# Fitting a helical minibinder to a mixed surface

How do you grip a surface where oily side chains sit right beside charges? Covering the oily ones can favor binding, but burying a charge without a partner is costly. Our target poses that problem. It is a bacterial protein annotated as containing a calcium/calmodulin-dependent protein kinase II association domain, and our binder has 74 residues. Every structure here is predicted, and every verdict on binding is inferred from those predictions, with nothing measured.

Here is the target: MTKNDIEALFDEWNGALQSGDPAHVTALYERDAILLPTISNQVRHNHAEISDYFSDFLALGPWGRIDEANIRRFDGLAINSGIYTFQFNDGSSVQARFSFVYRWNGSRWMIIEHHSSRLPECGQPG

Here is the starting binder: MSRREYVRFADRILRRAFRLARRVARLGSGKPRLRKEFYRVMIRLIMMVMDGASPSAVRAEFRRLRRLARELLS

The predicted pose of the binder on its target:
């Protein structure tokens, strides 16, 4: 099965998590992108705030997998919404509902909004 | 404690906790049981804060995290 270009964007983002460099992950977001992150109750509104979040998140050794993806395309925009799971280096995991909104900038897809919220019925690692 | 006060308290605690986590991450793979316990406590602390756990419970968990970090970093 050939993975489409929007599915590949998750793999790129997930690979950036494993770089250990918050700047690498942040670079995938537009400068004024909005992030509603998995392990913080605070909305992030720009590159400085997004990078601050990932400096924390990456310290846990995350790697992710898509459990369900729903890709919709519009002119110059794409949305991927679903469920993913992060596993951490200690063997624990967090499952979350997500939406990624991507905008084509003339050369590549950039994240303009990312919402990630813990699954309410699955709550706690372990 | 008001909502704003709790957010400030939690931010201060988590900032300190994540500084410890970044230091532990730079150590590499030594002491695997202790490292696993550190990350388990770290994740529990994060979830407690997100769920609005009492400041005393949060402080107690942070003290546990700090003890584990001291042992790992010594």

The binder's first helix lays F18 against target D56 and L60, and pairs R22 with D56. Its second helix runs past the target's loops and strands, ending its contacts with a salt bridge from D51 to target R118. Mutations are always in the binder, and we compare each mutant with the best design so far, the incumbent.

## 1. D11E, K36L, Y39F, M50L

Binder D11 grazes target Q42, K36 rests on target D90, and Y39 on target L60 and D90. Binder M50 covers target I39, S40 and N41, with a backbone hydrogen bond to N41. This mutant's predicted engagement with the target fades sharply. No reliable pose emerges. Removing both a positive charge and a hydroxyl beside D90 may hurt, but we cannot separate the mutations.

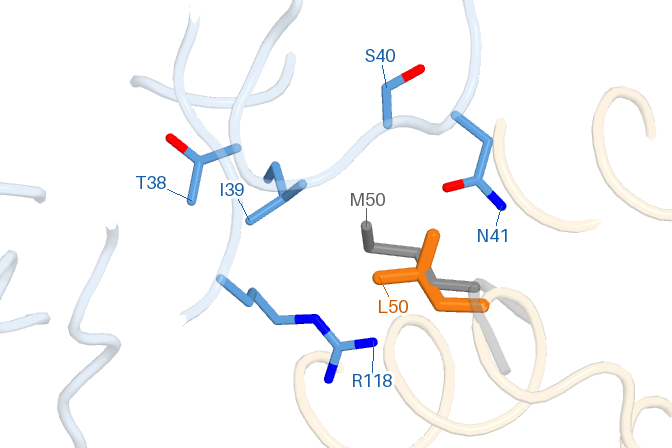
M50L overlaid on the earlier pose near target I39, S40 and N41, with the old side chain gray, the new one orange and target residues blue. Here and below, any dashes link polar atoms that lie close in one sampled model; the discussion ignores those that don't recur across predictions.

## 2. D11Y, M42F, M50Y

Binder D11 brushes target Q42, M42 brushes target L60, and M50 lies on the target's I39–N41 loop. Making all three aromatic is likely a wash, so the incumbent stays. The pose changes, though: F42 meets target G15, Y50 meets target R108, and Y11 has no stable partner. The tie therefore says little about how these rings suit the original site.

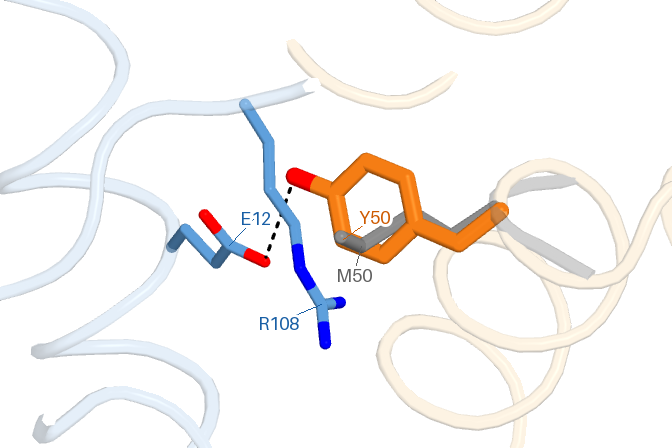
M50Y near target E12 and R108, with the old binder overlaid on the new pose.

## 3. D11N, Y39M, M42V, I43S

Binder D11 and M42 make only glancing contacts, while Y39 leans on target L60 and D90, and I43 on target F88. The binder bearing these mutations is predicted to stick far worse than the incumbent. Its placement is uncertain. Serine offers a phenyl ring little surface to rest against, which may be part of the trouble.

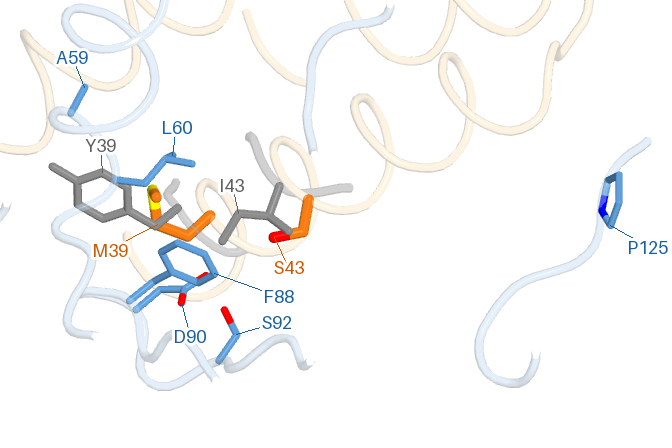
I43S and Y39M near target L60, F88 and D90.

## 4. R15K, I43L, M50L

Binder R15 has no lasting contact, I43 touches target F88, and M50 sits on the target's I39–N41 loop. Owing to these mutations, the modelled complex strengthens, and we have a new incumbent.

K15 forms salt bridges with target D52 and D56, and L43 stays on F88. L50 touches target I39, S40 and R118 but gives up the hydrogen bond to N41. Lysine's pairing with the acidic helix is a plausible source of the gain. We also learn that M50L, present in mutant 1, can be tolerated.

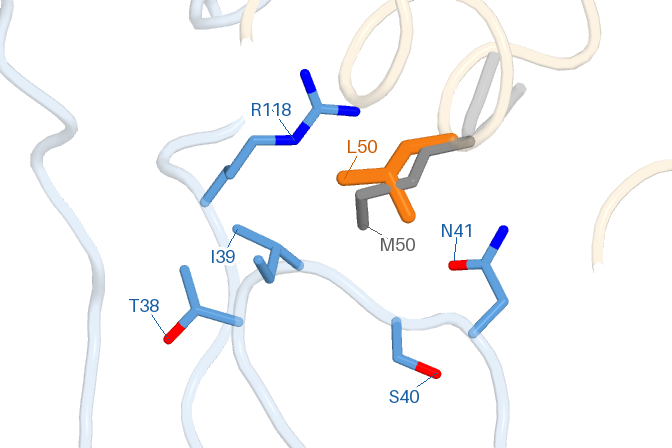
M50L beside target I39, S40, N41 and R118.

## 5. K36W, L50P

Binder K36 lies against target D90, and L50 against target I39, S40 and R118. This mutant's engagement likely drops steeply. It has no dependable pose. Proline lacks the amide hydrogen that a helix uses, and tryptophan removes a positive charge beside an acid, so either could be responsible.

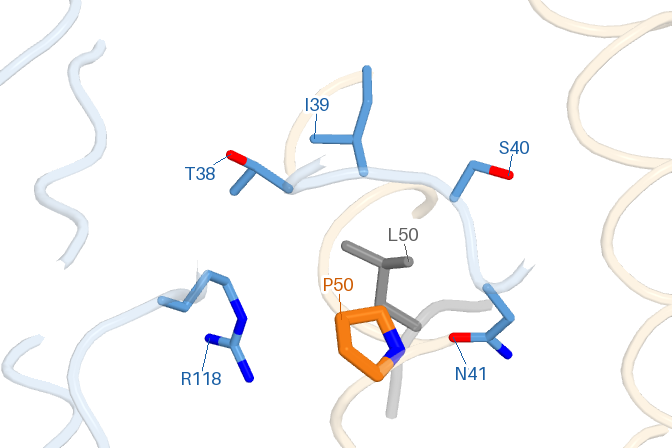
L50P beside target I39, S40 and R118.

## 6. K15L, Y39E, R44I

Binder K15 pairs with target D52 and D56, Y39 contacts target N89 and D90, and R44 skims target P125. This combination is likely a major setback. The binder finds no convincing position. Charge offers an explanation: we remove two positive groups and put a carboxylate near D90.

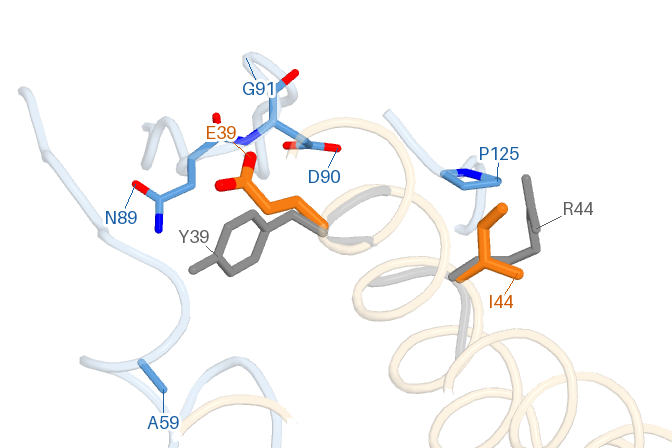
Y39E and R44I overlaid on the earlier pose near target N89, D90 and P125.

## 7. F18M, A21Y, L43F, D51E

Binder F18 covers target D56 and L60, A21 grazes target A59, L43 meets target F88, and D51 pairs with target R118. We expect this mutant to stick much less well than the incumbent. With no trustworthy pose, we can only suspect that the larger residues at 21 and 43 crowd the interface.

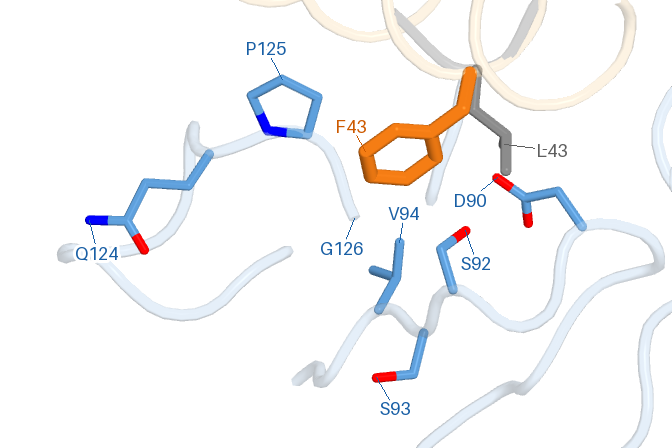
L43F overlaid on the earlier pose near target D90, S92 and V94.

## 8. L43V, L50Y, D51N

Binder L43 rests on target F88, L50 on target I39, S40 and R118, and D51 pairs with that same arginine. With these mutations, the predicted complex weakens greatly. No clear arrangement appears. Valine has a shorter reach and asparagine cannot form a salt bridge, and both losses may matter.

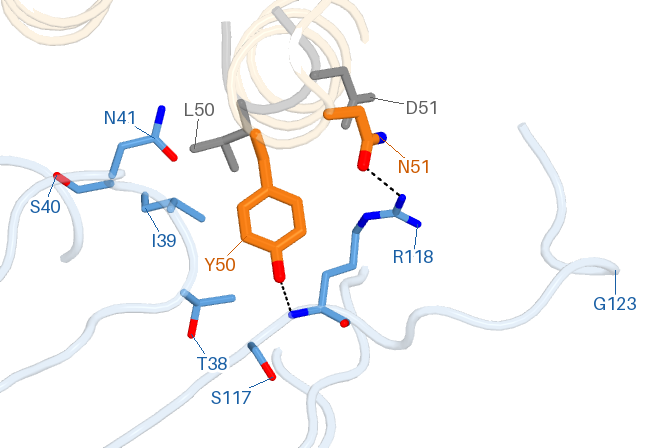
L50Y and D51N near target I39, S40 and R118.

## 9. R22L, R40H, L50I

Binder R22 pairs with target D56, R40 brushes target D90 and G126, and L50 touches target I39, S40 and R118. This mutant's computed engagement falls a long way. Its pose is unresolved. Losing two arginines near target acids is a reasonable suspect, though isoleucine's branching could also fit poorly.

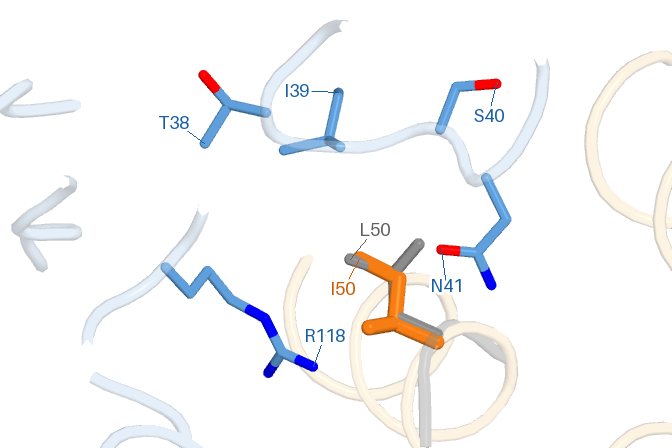
L50I overlaid on the earlier pose near target I39, S40 and R118.

## 10. A17G, M47F

Binder A17 makes no persistent contact, and M47 lies against target R118. The pair is likely an improvement, and we carry it forward.

F47 keeps R118 and adds target I39 and V94, while binder L50 shifts from R118 to target N41. G17 still has no partner. The ring is the likelier contributor, since it can cover aliphatic side chains while lying along an arginine, but it is not tested alone.

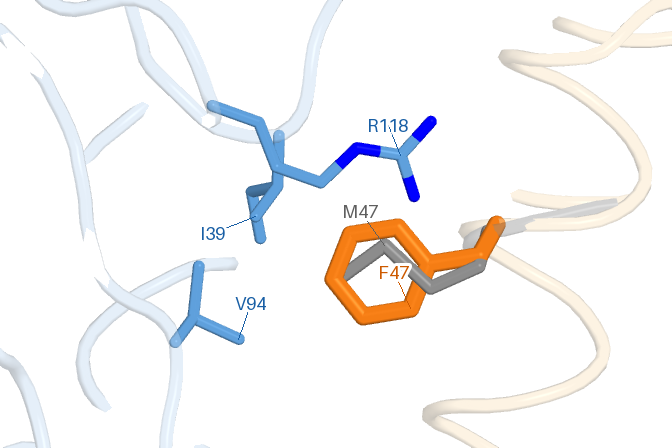
M47F among target I39, V94 and R118.

## 11. V7Q, K36R, E37R, L50M

Binder V7 and E37 have no steady partners, K36 touches target D90, and L50 sits on target I39, S40 and N41. The binder bearing these mutations is predicted to stick better, and becomes the incumbent.

M50 keeps those contacts and restores the backbone hydrogen bond to N41. R36 stays on D90, Q7 grazes target Q42, and R37 has no regular contact. Flexible methionine may settle into the loop more easily, and the added positive charge may suit the nearby acids.

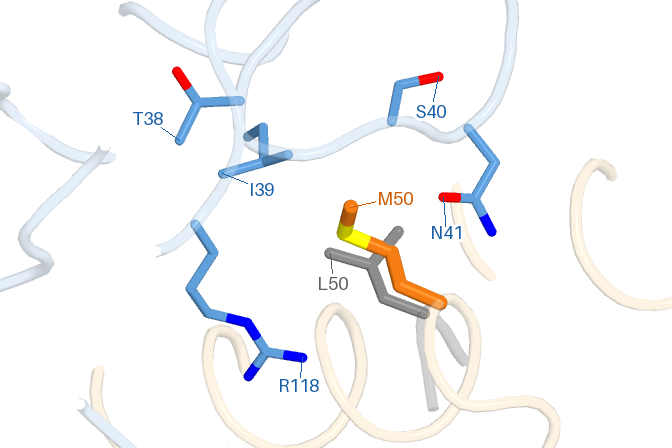
L50M against target I39, S40 and N41.

## 12. F18Y, M50A

Binder F18 now spans target I39, D56 and L60, and M50 holds the target's I39–N41 loop. Owing to these mutations, the modelled complex weakens. Y18 keeps D56 and L60 but loses I39, and A50 only skims target N41 and R118. Both positions leave I39, so poorer cover of this oily residue is a likely cause.

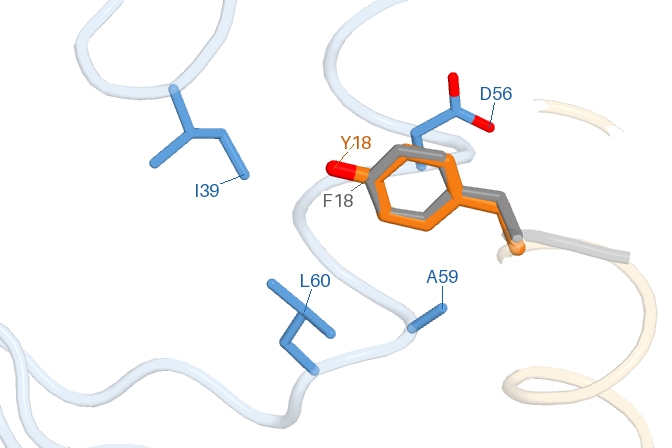
F18Y near target I39, D56 and L60.

## 13. F18H, F47W

Binder F18 touches target I39, D56 and L60, and F47 touches target I39, V94 and R118. This mutant's engagement likely fades.

W47 keeps the same partners, but H18 keeps only D56. Binder K15 loses its bridge to D56 and M50 its hydrogen bond to target N41, although binder R22 and A25 now rest on target S55 and A59. Polar histidine probably covers the oily patch less well, and tryptophan's bulk may nudge the helix.

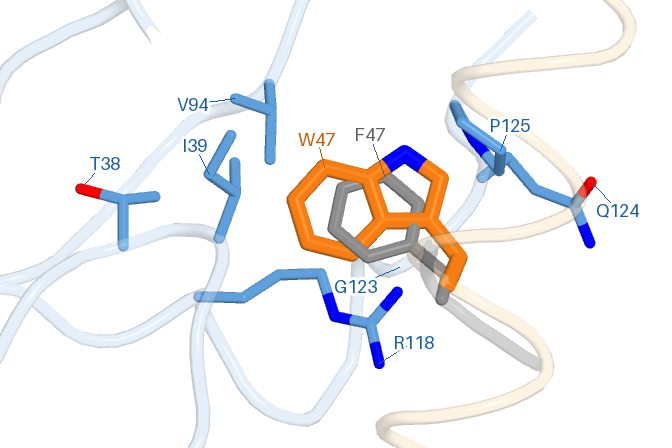
F47W near target I39, V94 and R118.

## 14. Y39L, M42F, L43V, I46F

Binder Y39 contacts target L60, N89 and D90, and hydrogen-bonds to N89. M42 grazes target L60, L43 meets target F88, and I46 meets target I39 and L60. This set is likely a severe setback. No credible pose remains. It removes the hydroxyl and reshapes much of the helix's oily face, so we cannot blame any one mutation.

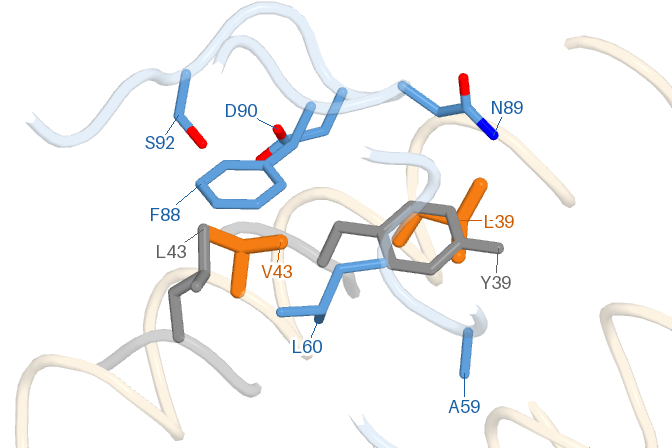
Y39L and L43V near target L60, F88 and N89.

## 15. A21V, F47R, D51E

Binder A21 brushes target A59, F47 covers target I39, V94 and R118, and D51 pairs with R118. We expect this binder to stick less well than the incumbent.

V21 settles on A59, but R47 brings its positive charge close to R118, E51 has no stable contact, and binder F18 loses I39. Repulsion and the missing salt bridge probably outweigh the new packing.

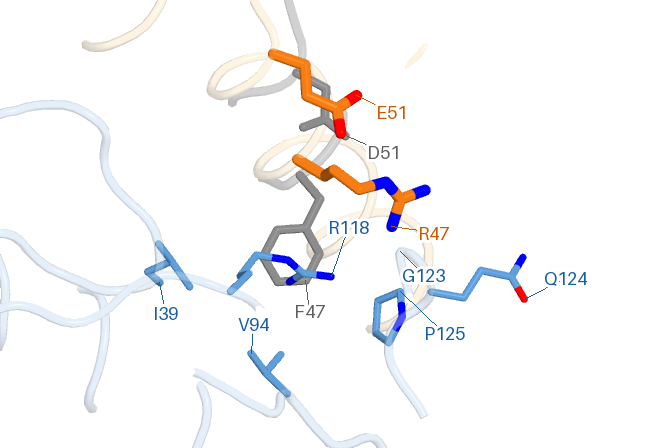
F47R and D51E near target I39, V94 and R118.

## 16. F18Y, A25V, Y39W, M50E

Binder F18 and M50 both touch target I39, A25 grazes target A59, and Y39 hydrogen-bonds to target N89. With these mutations, the predicted complex weakens dramatically.

E50 keeps the backbone bond to target N41 and even gains a salt bridge to target R118. But W39 loses the bond to N89, binder Y18 and F47 both leave I39, and V25 makes only light contacts. The new bridge apparently cannot pay for those losses and for a charge beside I39.

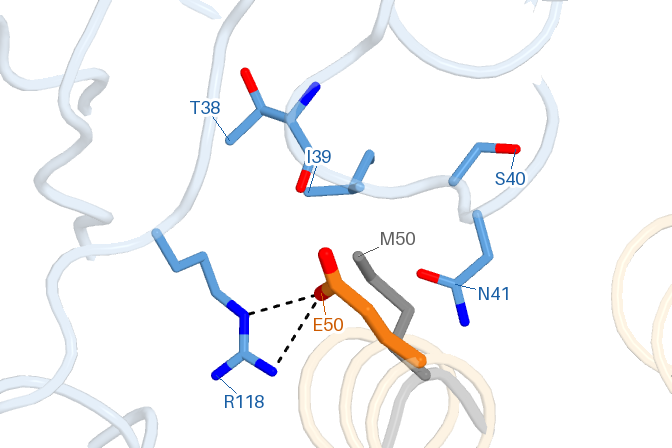
M50E near target I39, N41 and R118.

## 17. F18E, R22K, R36Y

Binder F18 covers target I39, D56 and L60. R22 pairs with D56 and hydrogen-bonds to the backbone of target S55, while R36 rests on target D90. This mutant's engagement likely falls drastically. Its pose is undetermined. Glutamate at 18 would face both an acid and oily side chains, which makes it a natural suspect.

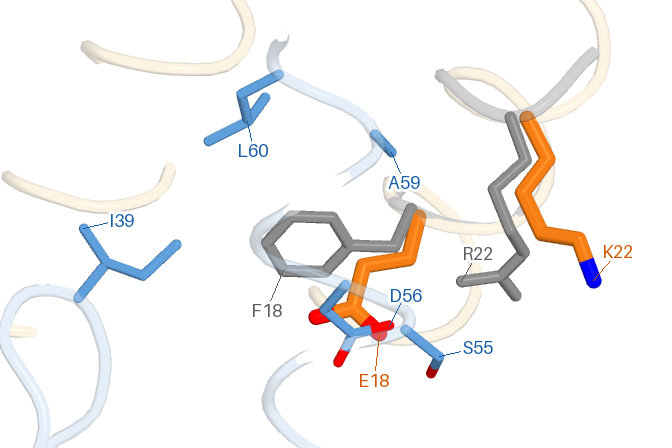
F18E and R22K overlaid on the earlier pose near target S55, D56 and L60.

## 18. K15H, R40L, M50S

Binder K15 bridges target D52 and D56, R40 skims target D90 and G126, and M50 fills the target's I39–N41 loop. This trio is likely a large setback. L40 rests on D90, but H15 has no lasting partner and S50 only brushes target N41 and R118. Mostly neutral histidine and small serine probably give up both charge pairing and packing.

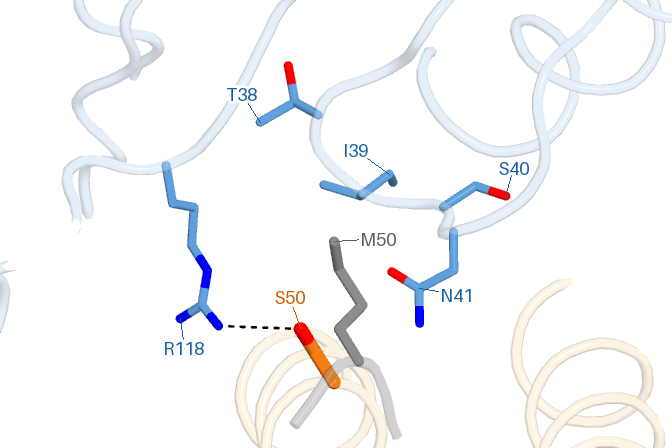
M50S near target I39, N41 and R118.

## 19. F18Q, A21V, Y39V

Binder F18 and Y39 both touch target L60, Y39 also bonds to target N89, and A21 grazes target A59. The binder bearing these mutations is predicted to stick far worse.

V21 again settles on A59, but Q18 keeps only target D56, V39 hardly reaches L60, and binder K15 loses its salt bridges. Removing both rings probably leaves too little surface to hold the helices in place.

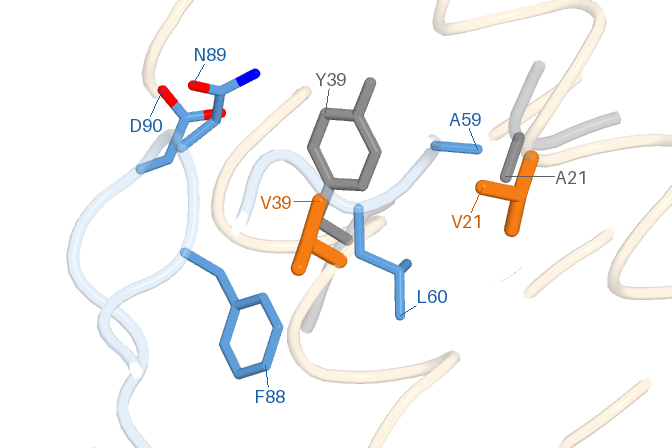
Y39V and A21V near target A59, L60 and N89.

## What this target wants

The best design is mutant 11, predicted to bind far better than the start, with a confidently modelled interface. It carries V7Q, R15K, A17G, K36R, E37R, I43L and M47F, and methionine is back at 50.

Here is its sequence: MSRREYQRFADRILKRGFRLARRVARLGSGKPRLRRRFYRVMLRLIFMVMDGASPSAVRAEFRRLRRLARELLS

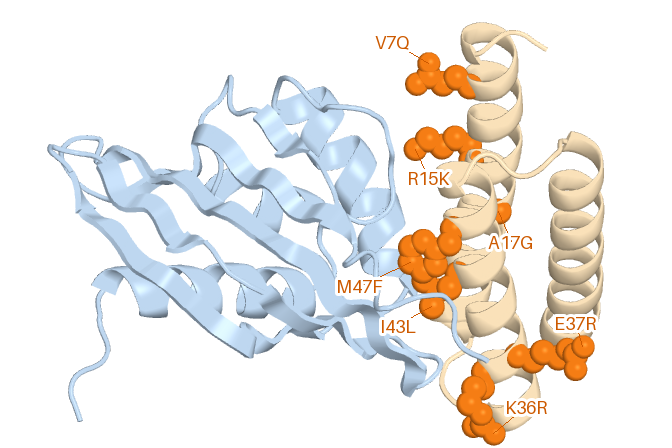
The final complex, with the target pale blue, the binder pale orange and side chains that differ from the start as orange spheres.

The predictions favor a well-covered oily center. Binder F18 and I46 share target I39 and L60, L43 meets target F88, and F47 spans target I39, V94 and R118. Position 50 suits a long nonpolar side chain: leucine is tolerated, and methionine comes with a backbone hydrogen bond to target N41. Tyrosine at binder 39 combines packing on L60 with a hydrogen bond to target N89.

Around that center, they favor matched polar groups. Binder K15 and R22 face the target helix bearing D52 and D56, and R36 sits by target D90. Binder D51 pairs with target R118, and D11 hydrogen-bonds to target Q42.

They disfavor polar replacements at binder 18, small residues at 43 or 50, proline at 50, and like charges facing target D56, D90 or R118. Because mutations always come in groups here, these preferences are inferences from recurring patterns, with no single substitution tested alone.